# An antibody Fv against an Hsp20/alpha crystallin family protein

The target, an Hsp20/alpha crystallin family protein from Synechococcales: MLTLRSSSPFDLFDRIEQQLSQQLHSAERVPAAEVHETPEAYEVVLELPGVDKAAIEVKATERTLLISAERRSHRALPEPAAADAAPGEPTRETPVRSEKPRPPQQAPLLSEFRYGTWSRSFRFPVPIEREQLQAVYRDGLLTVTAPKANKVSSVTVKVEG

The starting Fv: VH: QVQLVESGGGVVQPGRSLRLSCAASGFTFRLSHMHWVRQAPGKGLEWVAVIIIGDGGIYSVDSVKGRFTISRDNSKNTLFLQMNSLRAEDTAVYYCAKELEFERDSAALDVWGQGTTVTVSS VL: QSVLTQPPSVSAAPGQKVTISCSGSSSNIGSNYMSWYQQLPGTAPKLLIYDNNKRPSGIPDRFSGSKSGTSTTLGITGLQTGDEADYYCGTYYYRTFGGVFGGGTKLTVL

The two are predicted to dock like this:
């Protein structure tokens, strides 16, 4: 289950500012989305394939939902220090085994994925309950449920007098 | 000093295009929802379009949908309104406006430019 | 037709108090924070009131706002000839995800 938290809009603006100021020349990294509405809530579904759910942030203001996620290649090599730990050891009395040369890290023969920070926001007709956001990430889809803040009460109004 | 300055207005024939620009300074432009509002001669204010931060979408009034496109360039602190297929009823002063604090999302417009005039006539 | 209804004009003498009403519905005024704008002749609009009753810096306290149900009101006390202007109420509008304005009220200071 994704961990949701409500945070100050100023914190959210700072994070968005950092993303936008990166000045990447690539096309916008904006996930495709569907937005659904029920009487009680908005449901936003974003395509975010290959993302660690811990790298997903969901933030909101009164009417705006802001989502960001870091997409990284799963083919990142282990830390070279970890892979080369044997050379970092001081001289030992045991016979030294031959270290195989590590092949140079190679770029993929084809790369059509766009890695980096993916983000999108949504403005709603009705205010949302920011403290009650729920998010589920499954099968490369992030589903965020935003309950409406000004939903009509279902209780019967008591008529007095 | 927070400031918005519109440009690009003029006199054009029906069916032609114009592109309005709005230069922003004195605030963090990329963190503001931005609006276009117009006012026909002798008439009241009419909201035209909004662009939501973070690729949150663009939206416009039905009378201009499909003809007008709001956009922004955050690296140049500039808002745009591309106006295609102009009609006589699009004649107005066009104002660029900044929405007050993102947190509220109230569409309260706290900073306005002085406007640029678009006249559509034969 | 505007979804927010204002009287087309009001008038009062210098030094007096005037109120300008703005009527709407539960889906706009009833559900949203209201704003008021002043437009002096030949100038751009200026925000007078936001969040129903708050004043931006530089707006004197003789301008006030209130909201009750589906109605909002701008109050101006100590009228000055320089207050002669058009006044607009405004709020968020769910159909366009942007703003909506009332039709405007012309204030004449006699």
């Amino acid at each position: 289950m994704l961990t949701l938290r409500s945070s100050s809009p100023f914190d959210l603006f700072d994070r968005i500012e950092q993303q936008l100021s990166q000045q990447l020349h690539s096309a916008e990294r904006v996930p495709a989305a569907e937005v659904h509405e029920t009487p009680e809530a908005y449901e936003v579904v974003l395509e975010l394939p290959g993302v660690d759910k811990a790298a997903i942030e969901v933030k909101a203001t009164e009417r705006t939902l802001l989502i960001s996620a870091e997409r990284r290649s799963h083919r990142a090599l282990p830390e070279p220090a970890a892979a080369d730990a044997a050379p970092g050891e001081p001289t030992r009395e045991t016979p030294v085994r031959s270290e195989k040369p590590r092949p140079p890290q190679q770029a993929p023969l084809l790369s059509e994925f766009r890695y980096g920070t993916w983000s999108r926001s949504f403005r709603f007709p009705v205010p949302i309950e920011r403290e009650q956001l729920q998010a589920v990430y499954r099968d490369g889809l992030l589903t965020v449920t935003a309950p409406k803040a000004n939903k009509v009460s279902s209780v019967t109004v008591k008529v007095e007098g | 000093q927070v400031q918005l300055v519109e440009s690009g207005g003029g006199v054009v024939q029906p069916g032609r295009s114009l592109r309005l620009s709005c230069a922003a300074s004195g605030f963090t432009f990329r963190l503001s929802h931005m609006h276009w509002v117009r006012q026909a001669p002798g008439k009241g204010l009419e909201w035209v379009a909004v662009i939501i931060i973070g690729d949150g979408g663009i939206y416009s009034v039905d009378s201009v949908k499909g003809r007008f496109t709001i956009s922004r360039d955050n690296s140049k602190n500039t808002l745009f309104l591309q106006m295609n297929s102009l009609r006589a009823e699009d004649t107005a002063v066009y104002y660029c406006a900044k929405e007050l604090e993102f947190e509220r999302d109230s569409a309260a417009l706290d900073v306005w430019g002085q406007g640029t005039t678009v006249t559509v006539s034969s | 037709q505007s979804v927010l209804t204002q009287p087309p004009s009001v008038s009062a003498a210098p030094g007096q108090k005037v109120t300008i009403s703005c009527s709407g519905s539960s889906s706009n005024i009833g559900s949203n924070y209201m704003s008021w704008y002043q437009q002096l002749p030949g100038t751009a609009p200026k925000l007078l009131i936001y969040d129903n009753n708050k004043r931006p810096s530089g707006i004197p306290d003789r301008f006030s706002g209130s909201k009750s149900g589906t109605s909002t009101t701008l109050g101006i006390t100590g009228l000055q000839t320089g207050d002669e202007a058009d006044y607009y109420c405004g709020t968020y509008y769910y159909r366009t995800f942007g703003g909506v304005f009332g039709g405007g009220t012309k204030l004449t200071v006699l």

The site spanned strands and loops of the target, chiefly Thr61 to Leu66 and Ser121 to Pro125, with Glu28 also near the antibody. Binder residues are marked heavy or light, and numbering is sequential along each chain. All structures and binding outcomes here were computed, not measured. Each variant was made from, and compared with, the best design so far, called the incumbent.

## Around target Arg123 and the Glu62 loop

For heavy glutamate 99 to glutamine, the prediction was worse binding. This CDR-H3 glutamate had formed a salt bridge with target Arg123, and the variant could not be placed reliably on the target. Glutamine has nearly the same shape but no charge, which suggested that the charge mattered.

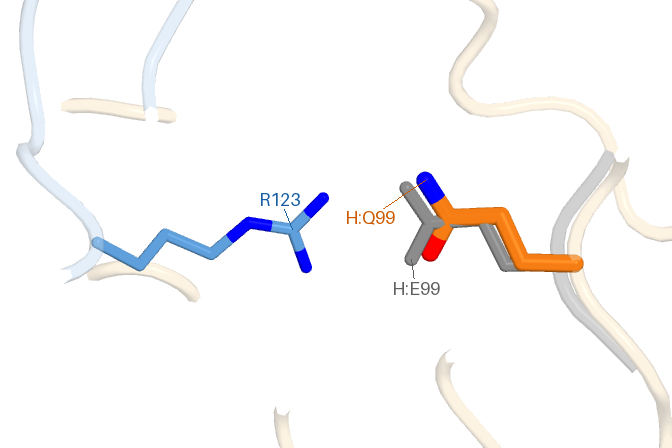
Heavy glutamate 99 (gray) to glutamine (orange), overlaid on the incumbent's pose, with target Arg123 in blue. These views use one predicted model apiece and draw its polar contacts as dashes; the text goes by what most predictions agree on, which may be fewer bonds.

In complex with the target, the heavy arginine 104 to serine variant was predicted to bind less favorably than the incumbent. The arginine, also in CDR-H3, had only grazed target Glu62, and the variant's position was uncertain. So slight a contact explained little, although longer-range attraction to the glutamate may have been lost.

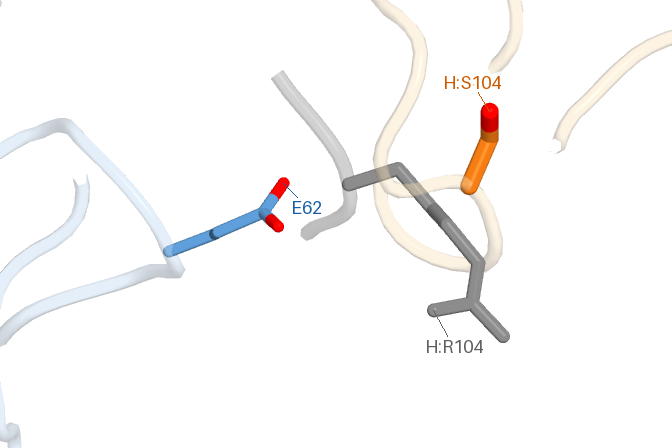
Heavy arginine 104 to serine, overlaid on the incumbent's pose, with target Glu62.

With heavy histidine 33 changed to phenylalanine, the Fv was predicted to grip the target less well. The CDR-H1 histidine had rested against target Arg123, and no dependable binding mode emerged without it. Phenylalanine kept a flat ring, so the smaller size or polarity of histidine may have counted.

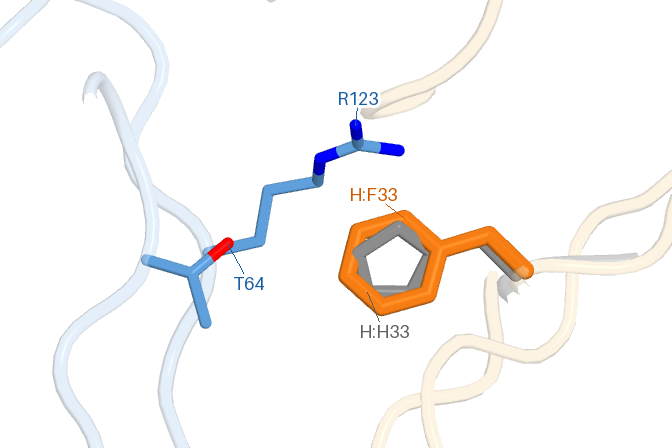
Heavy histidine 33 to phenylalanine, overlaid on the incumbent's pose, with target Thr64 and Arg123.

Light tyrosine 92 to phenylalanine, in short, was expected to weaken binding. The CDR-L3 tyrosine had lain against target Arg63, Arg123 and Pro125, whereas the variant had no trustworthy placement. Only a hydroxyl was removed, and the packing contacts alone did not explain the cost.

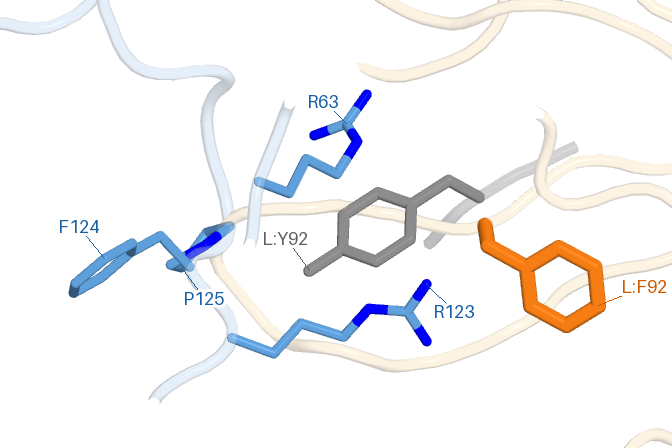
Light tyrosine 92 to phenylalanine, overlaid on the incumbent's pose, with target Arg63, Arg123, Phe124 and Pro125.

In simulations, the heavy histidine 33 to tyrosine variant was predicted to bind less favorably than the incumbent, and its pose was unresolved. Two six-membered rings, with and without a hydroxyl, had now fared worse beside target Arg123, hinting at limited room or a need for the imidazole itself. The starting design remained the incumbent.

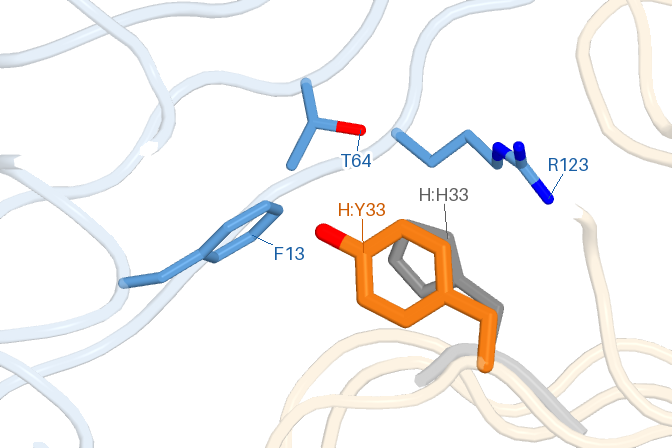
Heavy histidine 33 to tyrosine, overlaid on the incumbent's pose, with target Phe13, Thr64 and Arg123.

## Along the target strands

With heavy isoleucine 52 to leucine and light phenylalanine 97 to arginine together, the Fv was predicted to grip better. In CDR-H2, the leucine kept the isoleucine's contact with target Arg123 and also reached Ser121, perhaps because its branch lies farther from the backbone. In CDR-L3, the arginine lay against target Arg123 and Pro125, where phenylalanine had covered Phe124 and Pro125. The pose shifted, and the backbone of heavy Asp105 lost a hydrogen bond to target Arg63. Neither substitution could be credited alone, and both passed into the new incumbent.

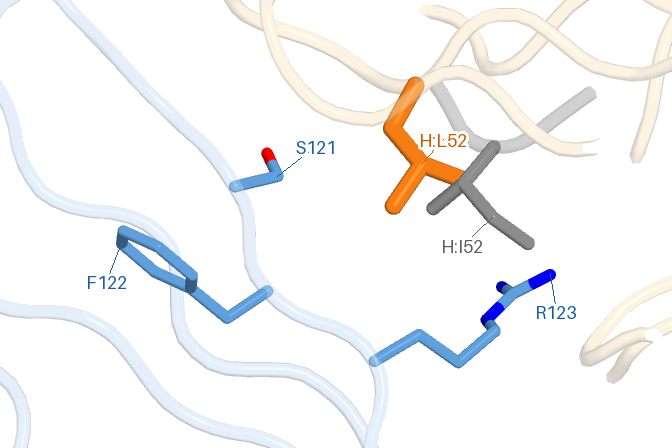
Heavy isoleucine 52 to leucine, with target Ser121, Phe122 and Arg123.

For heavy isoleucine 53 to tyrosine combined with heavy tyrosine 59 to tryptophan, the computed outcome was far worse binding. Heavy Ile53 had touched target Leu66 and hydrogen-bonded through its backbone to target Ser121, while heavy Tyr59 had leaned on target Arg123. The variant gave no reliable complex. Larger side chains in CDR-H2 may have crowded the strands, but their separate effects were unknown.

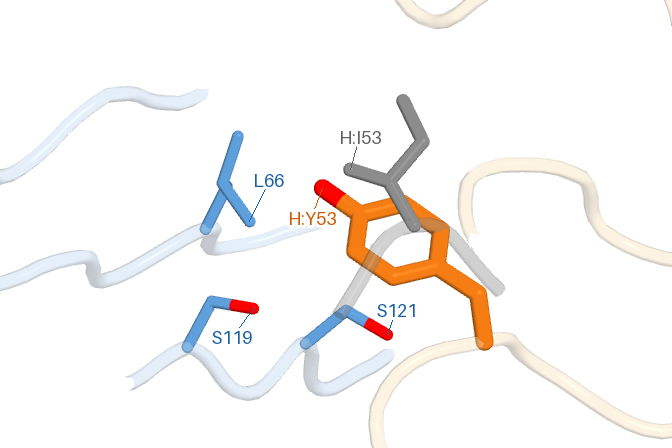
Heavy isoleucine 53 to tyrosine, with target Leu66, Ser119 and Ser121.

The heavy aspartate 105 to glutamate variant was modelled as binding far less favorably than the incumbent. The CDR-H3 aspartate had fitted against target Thr61 and Glu62, hydrogen-bonding to the former and to the backbone of the latter. The variant's placement was uncertain. An extra methylene plausibly moved the carboxylate away from these partners, or closer to the negative charge of target Glu62.

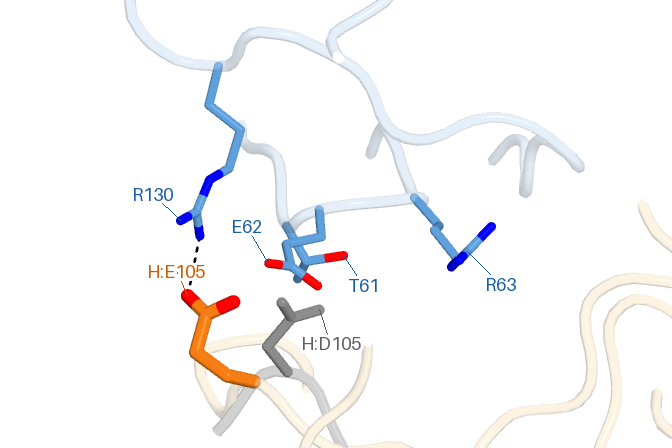
Heavy aspartate 105 to glutamate, with target Thr61, Glu62, Arg63 and Arg130.

## Near target Glu28 and Thr61

With heavy aspartate 55 changed to glycine, the predicted grip was far better. The CDR-H2 aspartate had pressed against target Glu28, bringing two negative charges together. Glycine merely brushed target Val30, and heavy Asn74 in the framework gained side-chain and backbone hydrogen bonds to target Glu28. Relief of repulsion was the simplest reading, though glycine's flexibility may also have helped. This variant became the incumbent.

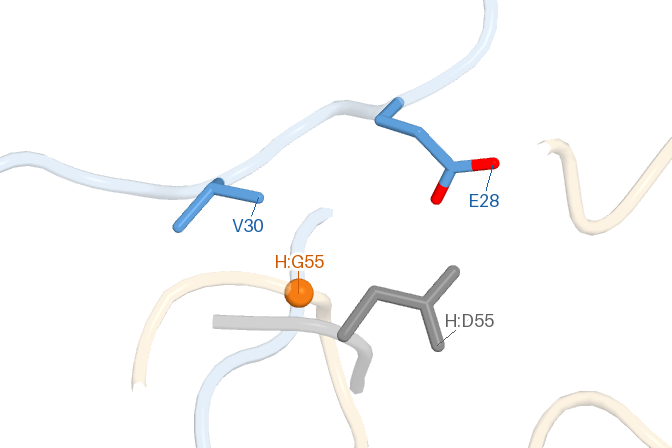
Heavy aspartate 55 to glycine, with target Glu28 and Val30.

Heavy phenylalanine 102 to serine, in brief, was predicted to improve binding. The CDR-H3 ring had spread across target Lys59, Ala60, Thr61, Thr64 and Leu66, while serine scarcely reached Thr61. The Fv moved, however. Heavy Leu52 settled against target Ser121, and the backbone of heavy Gly54 gained hydrogen bonds to target Ser119 and the backbone of target Arg120. Heavy Asp73 no longer lay near the like charge of target Glu28.

In exchange, heavy His33 lost its packing against target Arg123, and heavy Ile53 lost a bond between its backbone and that of target Ser121. Removing the bulky ring may have let the whole Fv seat better. The serine was carried forward.

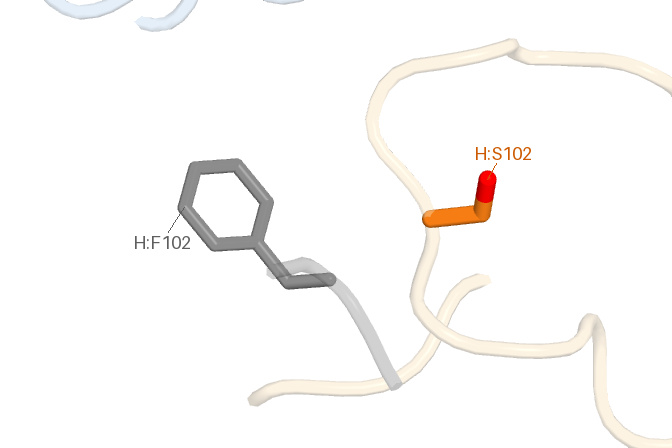
Heavy phenylalanine 102 to serine, with the previous binder overlaid on the new pose and no target residue near enough to draw.

## The flanks of target Arg123 and the periphery

The heavy histidine 33 to aspartate variant was computed to bind far less favorably than the incumbent. By then the histidine only skimmed target Arg123, and the variant could not be placed with confidence, so contacts did not account for the size of the loss. Since a smaller acid and larger rings had all fared worse, histidine may have helped to shape the binding loops.

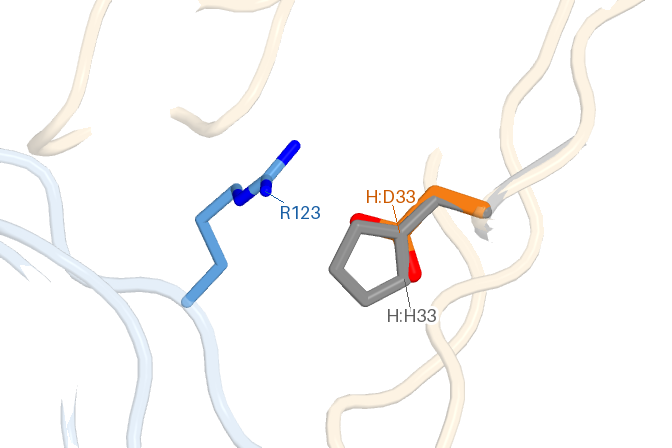
Heavy histidine 33 to aspartate, overlaid on the incumbent's pose, with target Arg123.

With heavy tyrosine 59 changed to glutamate, the Fv was expected to grip far worse. Tyrosine had both lain against target Arg123 and hydrogen-bonded to its backbone, while glutamate made no lasting contact. Backbone hydrogen bonds from heavy Gly54 and Gly55 to target Ser119, Arg120 and Ser121 were lost too. Heavy Ile53 and Asn74 regained backbone bonds, but heavy Asp73 again approached target Glu28. An opposite charge apparently could not replace a ring and hydroxyl fitted to the arginine.

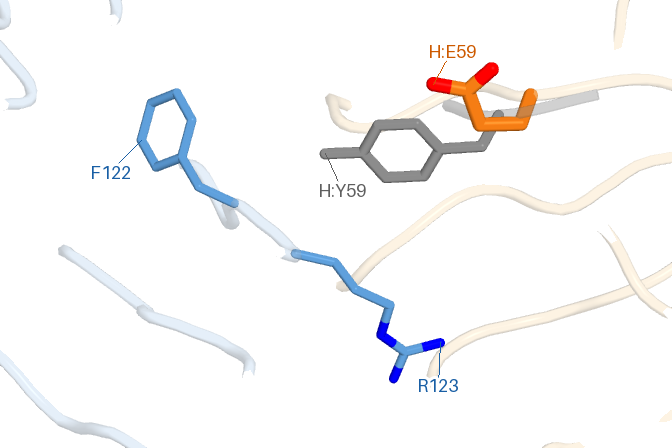
Heavy tyrosine 59 to glutamate, with target Phe122 and Arg123.

For light tyrosine 92 to phenylalanine, now made in this incumbent, the prediction was far worse binding. Here the tyrosine had lain against target Arg63 and Arg123 and hydrogen-bonded to the backbone of target Phe124. The variant had no well-defined pose. Phenylalanine cannot make that side-chain bond, which may explain why the penalty was larger than in the starting design.

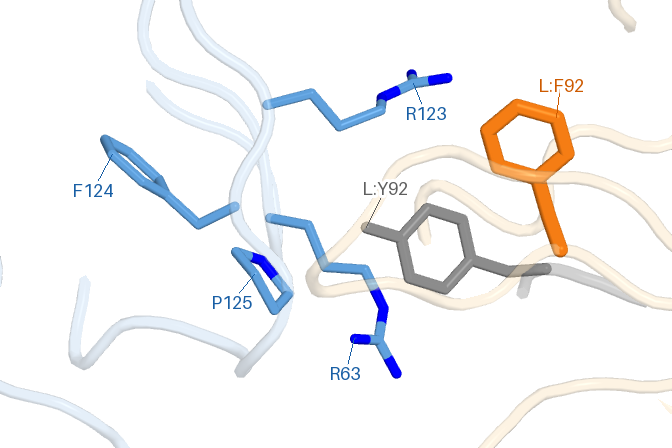
Light tyrosine 92 to phenylalanine, overlaid on this incumbent's pose, with target Arg63, Arg123, Phe124 and Pro125.

In the simulated complex, the heavy leucine 31 to lysine variant was predicted to bind about as favorably as the incumbent. Neither residue at this CDR-H1 position kept in contact with the target, which probably explained the tolerance of a new charge. Leucine was retained.

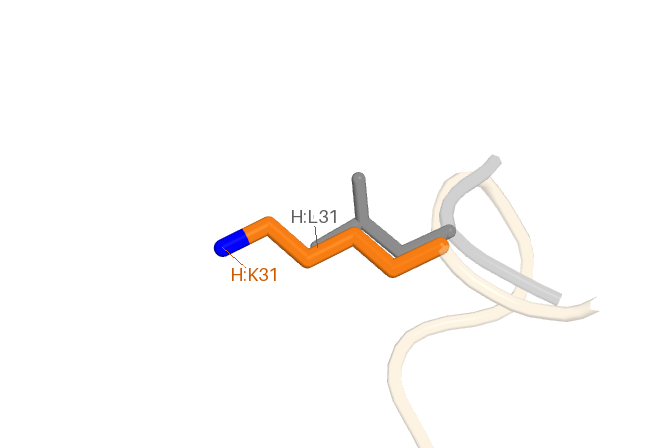
Heavy leucine 31 to lysine, with no target residue near enough to draw.

## The whole interface

The best design carried heavy Leu52, Gly55 and Ser102 with light Arg97. It was predicted to bind far better than the start, through a confidently modelled interface.

Its sequence: VH: QVQLVESGGGVVQPGRSLRLSCAASGFTFRLSHMHWVRQAPGKGLEWVAVILIGGGGIYSVDSVKGRFTISRDNSKNTLFLQMNSLRAEDTAVYYCAKELESERDSAALDVWGQGTTVTVSS VL: QSVLTQPPSVSAAPGQKVTISCSGSSSNIGSNYMSWYQQLPGTAPKLLIYDNNKRPSGIPDRFSGSKSGTSTTLGITGLQTGDEADYYCGTYYYRTRGGVFGGGTKLTVL

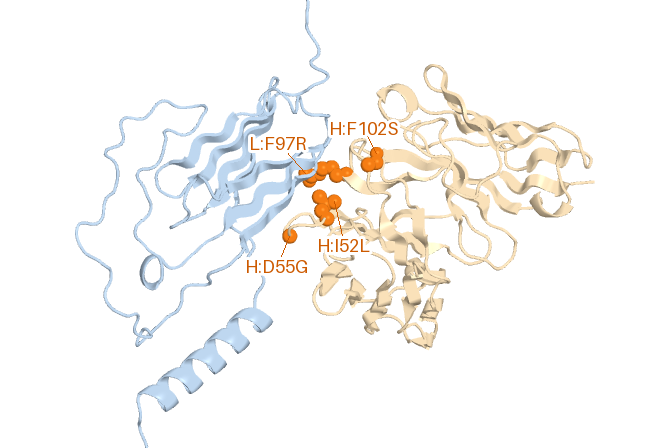
The whole final complex, with the target in pale blue, the binder in pale orange and side chains that differ from the start as orange spheres.

The predictions favored a binder that surrounded target Arg123, with acids at heavy 99 and 105 for salt bridges and tyrosines at heavy 59 and light 92 for packing and hydrogen bonds to the target backbone. At heavy 105 they preferred the short aspartate, which also bonded along target Thr61 to Thr64. In the best model, heavy Glu103 and Arg104 paired with target Arg130 and Glu62 respectively, while light Tyr94 and Arg97 covered target Pro125.

Along the strands, the favored design had aliphatic side chains at heavy 52 and 53, glycines at heavy 54 and 55 bonding through their backbones, and a small residue at heavy 102. Heavy Leu52 and light Arg97 were supported only as a pair. The predictions argued against an acid at heavy 55 facing target Glu28, glutamate at heavy 59, any tested replacement of heavy His33, loss of charge at heavy 99 or 104, and removal of the hydroxyl from light Tyr92.